Designing a minibinder for a pyridoxamine 5'-phosphate oxidase family protein

A binder for this actinomycete protein must cover a chemically mixed surface, where nonpolar side chains on strands and loops lie among arginines and aspartates. Burying nonpolar surface is generally favorable, but burying a charge without a partner is costly, so each side chain has to suit its neighbors in both size and polarity.

Target sequence: MRSTTYCNLVTTGPAGPTARLVQPFPADDELVVHLGTDPTSRKARQIRADDNVLLVYQRDRDRACVVAYCRARIQEDPATARRYFMPSWRAFWPDGPGDDFVVIRCEPYALEIWDARRGITPPPFGRRCARLEYRDDGVWELDDV

Starting binder, 81 residues: MKKKKRKKNNEPLSYEEYEELFDKFLEEKGSESVSFEKFLDFVVEEYGIDPDNEDLLFNIKYFLGLAKAKALAEEALKKKQ

Modelled complex:
Amino acid sequence: MRSTTYCNLVTTGPAGPTARLVQPFPADDELVVHLGTDPTSRKARQIRADDNVLLVYQRDRDRACVVAYCRARIQEDPATARRYFMPSWRAFWPDGPGDDFVVIRCEPYALEIWDARRGITPPPFGRRCARLEYRDDGVWELDDV
Amino acid sequence: MKKKKRKKNNEPLSYEEYEELFDKFLEEKGSESVSFEKFLDFVVEEYGIDPDNEDLLFNIKYFLGLAKAKALAEEALKKKQ
């Protein structure tokens, strides 16, 4: 039995940010995240215009949040669609991943984390998140701010 | 190599069990060693579970993605001090 996590995908539109619940695949070792969507959706249109997105993973029980700042890319090839199509999504795509299904590949360039359970509560007194930025040398570094 | 503590085949790991295993993994292997393959090997060694169970692999990968982000933050904060 597979467990699943939902997150909020935040995209940018002319009137500011918009968000909606999505069900992403697990991140890979480089923290790249894939998810499927309708290519005619507002989120897909907004990503084509502005590829800067957020993935917001909140766990109320842990008083914790991970925010991934990502560059998003829409992938339309059939092999990618087959790879990143969850079986439960046949409720929304009864015929599987066809012309009405695309994959969004989210590659993170920054992370913001606050996690009371793990003690990731930077000074002063836990009022700030830990922000990490991905550098050109492949290393995640803590931001001075 | 067999583990002292064994679990029945396909018995799910609880979230607390994953967290305990991950904390032990970090203590023994270091935060620079976090990868799906290395953590999976560690879980298999500690519990003797079937590494071909696709649902288990999916769940481990899902847990690990968020855990890795947090481990990077913990390590970075430690180095700043």

All structures and outcomes here are computed, and none has been confirmed by experiment. Substitutions are always in the binder, and each design is built on and compared with the incumbent, the best design so far.

1. Binder F36, in helix 2, makes a backbone hydrogen bond with target D29. With F36Y, is binding tightened or loosened? Prediction: seemingly neither, so F36 stays. Tyrosine keeps the same bond, and its added hydroxyl apparently contributes little.

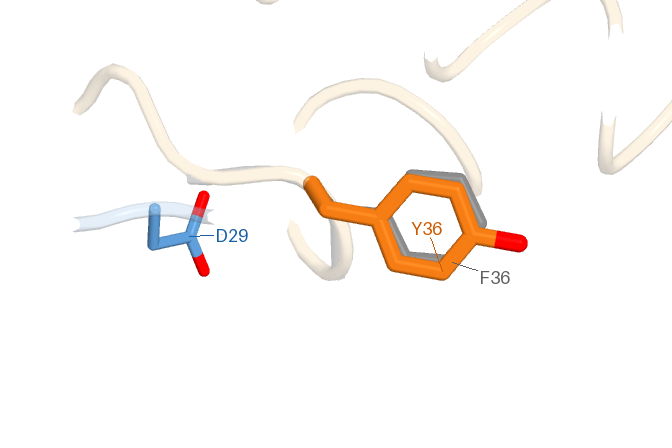
F36Y beside target D29, with the old side chain gray, the new one orange and target residues blue. In every panel, a dashed line is a polar contact in that particular model; the discussion ignores those that don't recur across predictions.

2. Binder F22 grazes target R118, and A76 rests on target L142. Binder K70 lies against target V66, R118 and I120 and forms a salt bridge with D115. If we swap in F22V, K70R and A76I, does the binder hold on differently? Prediction: yes, it loses much of its hold, and the incumbent stands. No reliable pose emerges. Larger side chains at 70 or 76 may not fit, but no single substitution can be blamed.

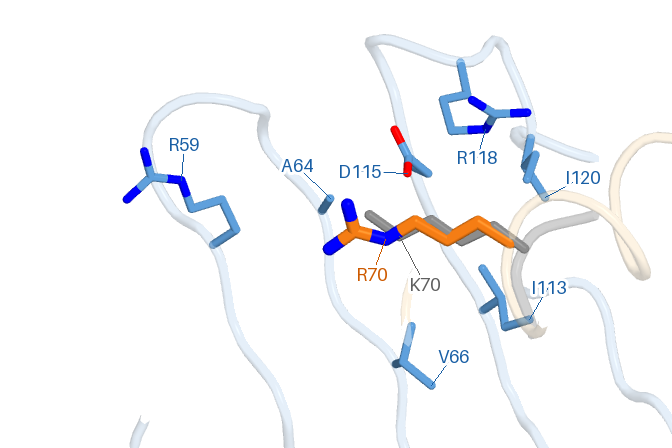
K70R with target V66, D115, R118 and I120.

3. Binder E19 pairs with target R117 but sits near the like-charged D62, while binder K80 contacts target L142. Are E19D and K80Q a help, a hindrance or neither? Prediction: neither, really, and they are not kept. Binder D19 pairs with target R117 and R118, and Q80 still meets L142, so both probably preserve the original roles.

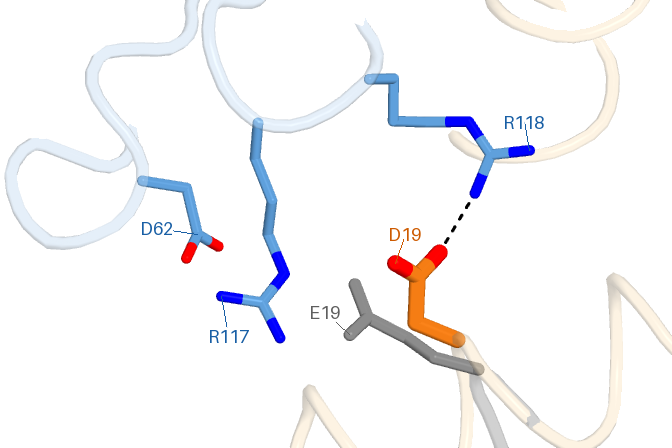
E19D with target D62, R117 and R118.

4. Besides E19, with its bridge to target R117, this design changes two binder charges. K68 hydrogen-bonds to the target's D29 backbone and contacts L31; E74 pairs with target R118 and contacts I120. Are E19Q, K68M and E74A expected to increase affinity? Prediction: no, a large decrease is expected, and they are dropped. The binder finds no dependable placement, perhaps because several polar contacts are removed at once.

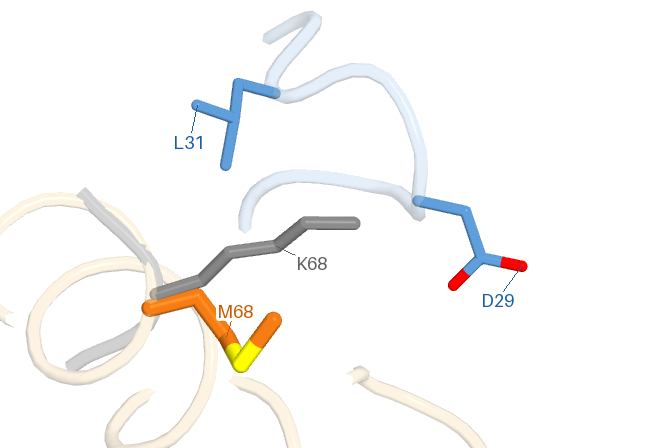
K68M with target D29 and L31.

5. Binder K61 leans on target P26, and binder L66 on target Y57 and V66. Do K61E and L66N tighten or loosen binding? Prediction: greatly loosened, by the look of it, so neither is kept. The pose is uncertain. An amide may suit the nonpolar patch poorly, or glutamate may be repelled by target D28 and D29.

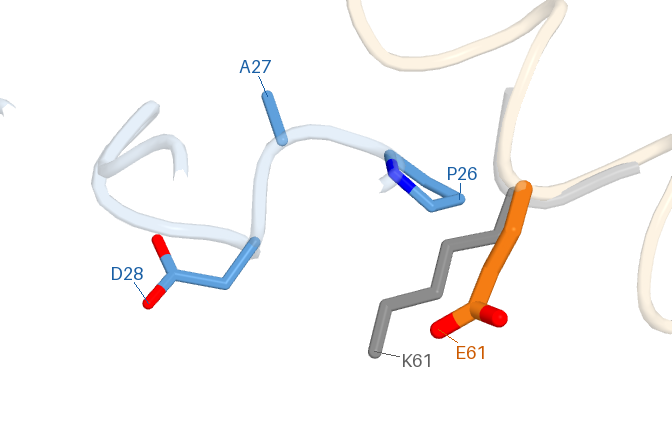
K61E with target P26, A27 and D28.

6. Binder D55 lies against target M1 and R2, hydrogen-bonding to the first's backbone and forming a salt bridge with the second. Does D55W change the hold? Prediction: not really, and D55 stays. Tryptophan only brushes target M1, and binder F58 and N59 leave R2, suggesting that these contacts at the target's N-terminus are dispensable.

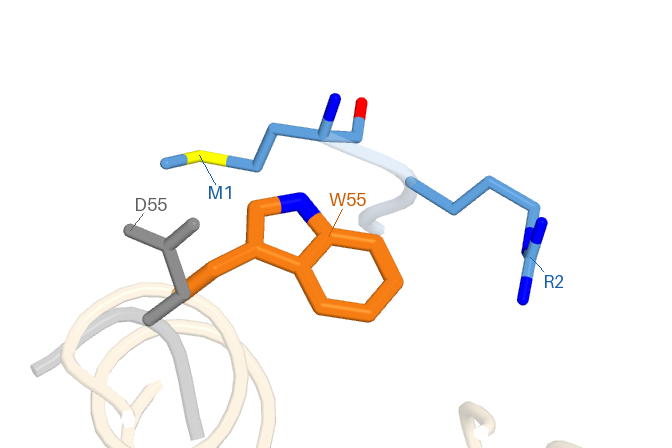
D55W with target M1 and R2.

7. Binder E74 pairs with target R118 and rests on I120. What is the verdict on E74L? Prediction: a help, and it becomes the incumbent. Leucine gives up the salt bridge but keeps target I120, a natural nonpolar partner. Binder E19 and F22 gain contacts with target R118, and binder Y15 with target D62, so a closer fit of helix 1 may compensate.

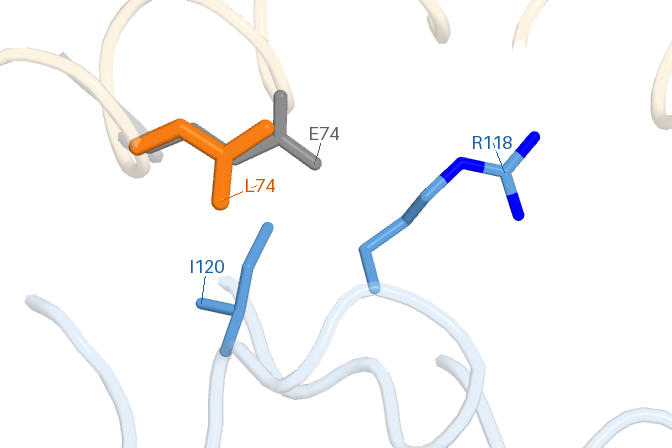
E74L with target R118 and I120.

8. Binder L66 covers target Y57 and V66. Should L66A raise affinity? Prediction: no, a decrease is expected, and leucine stays. Alanine hardly reaches target V66 and loses Y57, probably leaving this nonpolar patch underfilled.

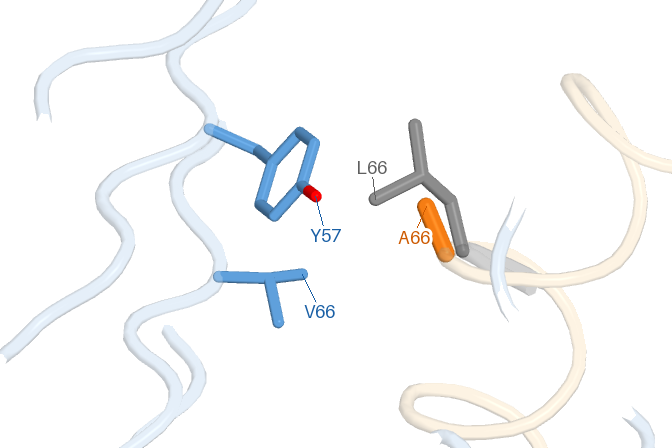
L66A with target Y57 and V66.

9. Binder A76 sits against target L142. With A76L, is binding tighter or looser? Prediction: much looser, so alanine stays. Leucine reaches target L132 and E141 as well, but binder E19 loses its backbone hydrogen bond with target R118, and binder F36 its packing on target D28 and D29. The extra bulk may tilt the binder out of place.

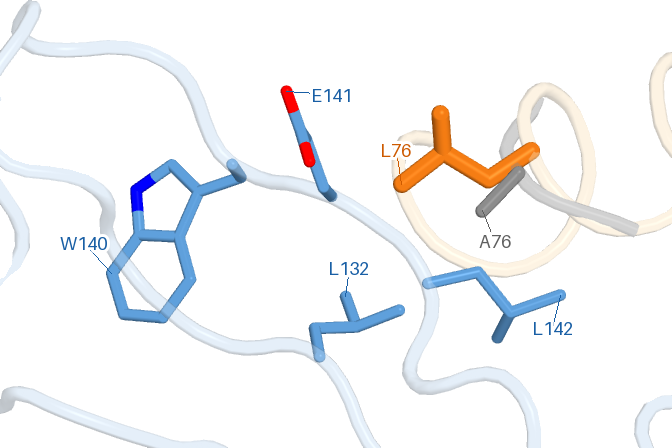
A76L with target L132, W140, E141 and L142.

10. Binder N59 hydrogen-bonds to target M1 and S3 and lies against R2 and S3. Does the N59L variant hold on differently? Prediction: yes, it loses hold and is set aside. Leucine merely skims target S3 and T5. Its side chain cannot hydrogen-bond, which probably suits this polar stretch poorly.

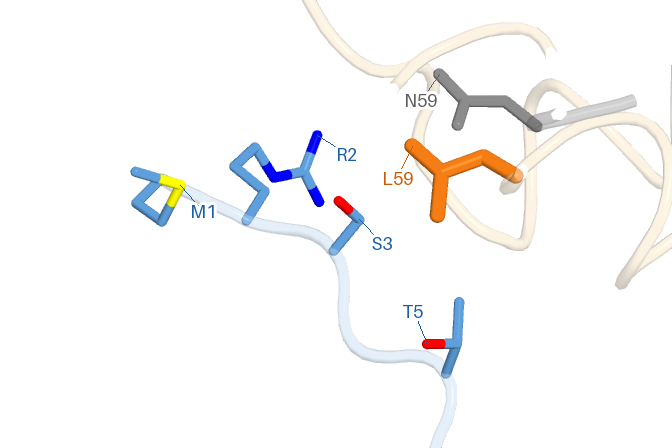
N59L with target M1, R2, S3 and T5.

11. Binder E20 makes only glancing contact with target R117. Is E20K a help or a hindrance? Prediction: neither, really, and the incumbent stands. Lysine has no lasting target contact, so the position seems peripheral, although some neighboring helix 1 contacts disappear.

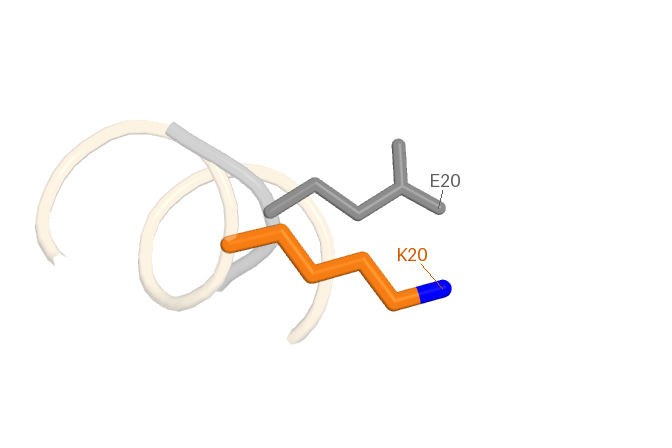
E20K, with the old binder laid onto the new pose and no target residue close enough to draw.

12. Binder F58 packs against target R2, F25, P26 and M86, binder N59 bonds to target M1 and S3, and binder K61 contacts target P26. Are F58I, N59Q and K61Y expected to increase affinity? Prediction: no, a decrease is expected, and none is kept. Binder I58 only grazes target P26, Q59 meets S3 without the hydrogen bonds, and Y61 stays on P26. Thinner packing may contribute, but the effects cannot be separated.

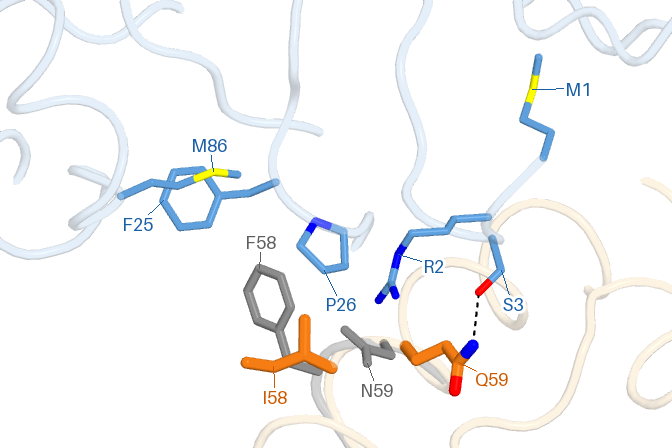
F58I and N59Q with target M1, R2, S3, F25, P26 and M86.

13. Binder E11, in a loop, has no steady partner on the target, while binder L66 covers target Y57 and V66. Do E11K and L66I tighten or loosen binding? Prediction: tightened, by the look of it, and both enter the incumbent. K11 also stays clear of the target, and I66 keeps leucine's partners. Isoleucine's branching may fit better, but the contacts do not show which substitution matters.

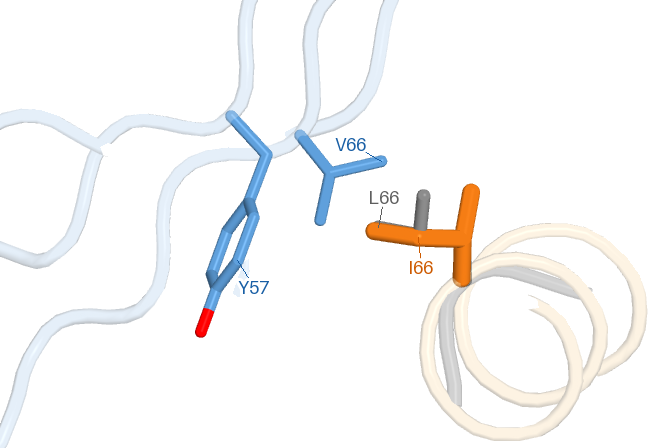
L66I with target Y57 and V66.

14. Binder F58 contacts target R2, F25, P26 and M86, N59 bonds to target M1 and S3, and L74 rests on target I120. If we swap in F58M, N59Q and L74E, does the hold change? Prediction: yes, it holds on better, and all three are carried forward. M58 keeps only target P26, and Q59 just brushes target R2. The restored E74 pairs with target R118, while binder E19 gains a bridge to target R117 and binder L77 gains packing on target P122. These gains may outweigh the losses, yet glutamate cannot take the credit, since leucine did better in design 7.

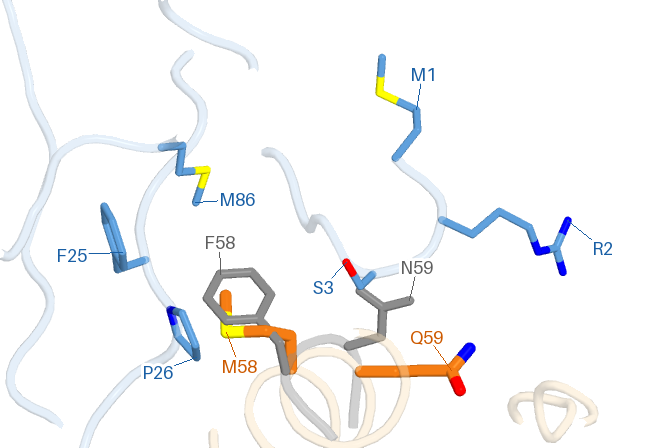
F58M and N59Q with target M1, R2, S3, F25, P26 and M86.

15. Binder E74 contacts target R118 and I120, and binder L77 lies on target P122 and L142. Do E74N and L77M help, hinder or do neither? Prediction: they hinder severely, and the incumbent stands. N74 now meets target V139 and W140, and M77 meets target E30 and Y134. These different partners suggest that helix 3 has left its seat, though either substitution could be responsible.

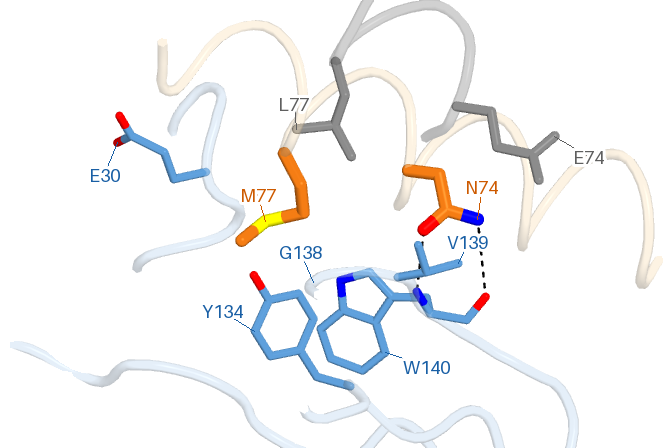
E74N and L77M with target E30, Y134, V139 and W140, the old binder laid onto the new pose.

16. Binder A69 lightly touches target V66, L111, I113 and L132. Is A69E expected to increase affinity? Prediction: no, a decrease is expected, and alanine stays. Glutamate presses against target L31, V66 and L111, while binder A73 loses target I113. A carboxylate among these nonpolar side chains probably sheds water without gaining a partner.

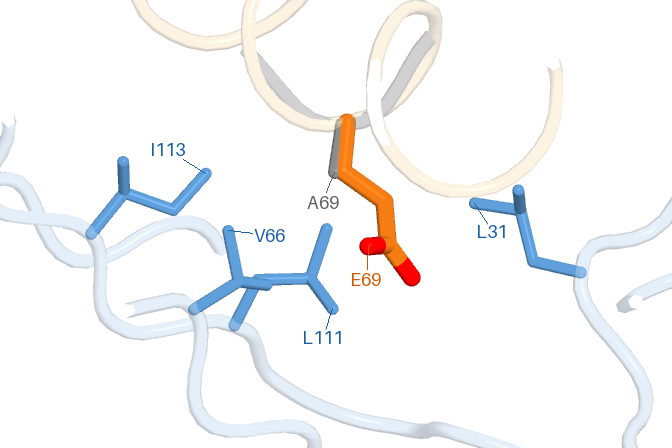
A69E with target L31, V66, L111 and I113.

17. Binder Q59 brushes target R2. With Q59M, is binding tightened or loosened? Prediction: loosened, by the look of it, so glutamine stays. Methionine lies against target S3, and the contacts show no obvious cause. Together with N59L, the result suggests that this position prefers a polar side chain.

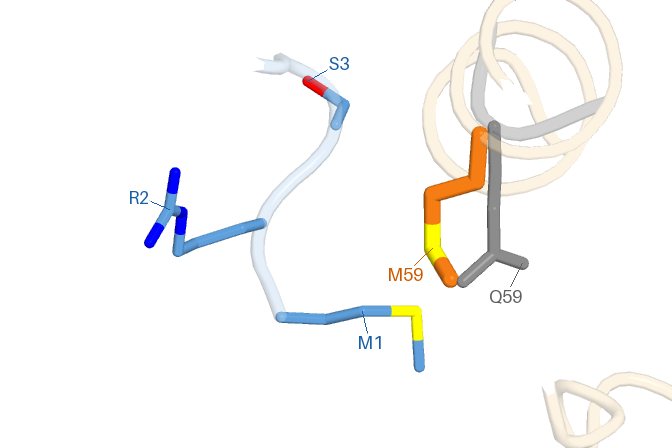
Q59M with target M1, R2 and S3.

The best design overall is design 14, which differs from the start by E11K, F58M, N59Q and L66I. It is predicted to bind far better than the starting binder, with a confidently modelled interface.

Final binder: MKKKKRKKNNKPLSYEEYEELFDKFLEEKGSESVSFEKFLDFVVEEYGIDPDNEDLLMQIKYFLGIAKAKALAEEALKKKQ

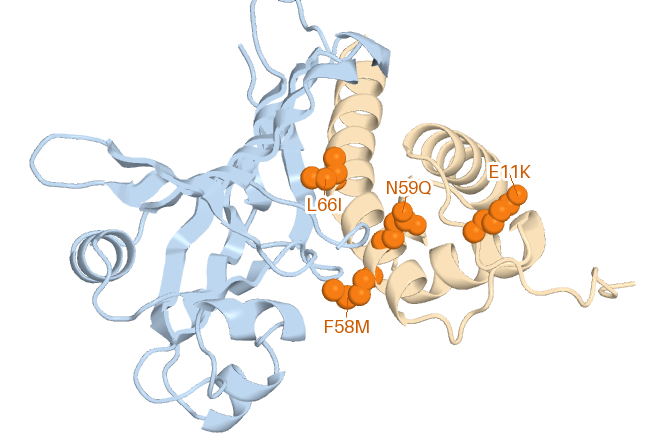
The whole final complex, with the target pale blue, the binder pale orange and side chains that differ from the start as orange spheres.

The predictions favor a binder whose helix 3 carries most of the interface. Position 66 wants a branched nonpolar side chain against target Y57, and 69 and 76 do best as alanine. Position 59 favors an amide, while 74 can use glutamate for target R118 or leucine for I120, depending on the surrounding sequence.

Other modelled contacts were never tested singly. Binder M58, K61 and Y62 gather around target P26, K68 bonds to the target's D29 backbone, and K70 pairs with target D115. Binder L72, A73 and L77 meet target W140, I120 and L142, respectively. From helix 1, the acids E19 and D23 engage the target's R117 and R118 pair.

Binder positions 20, 36 and 55 tolerate the substitutions tried. The predictions argue against shrinking 66, enlarging 76, placing an acid at 69 or making 59 nonpolar.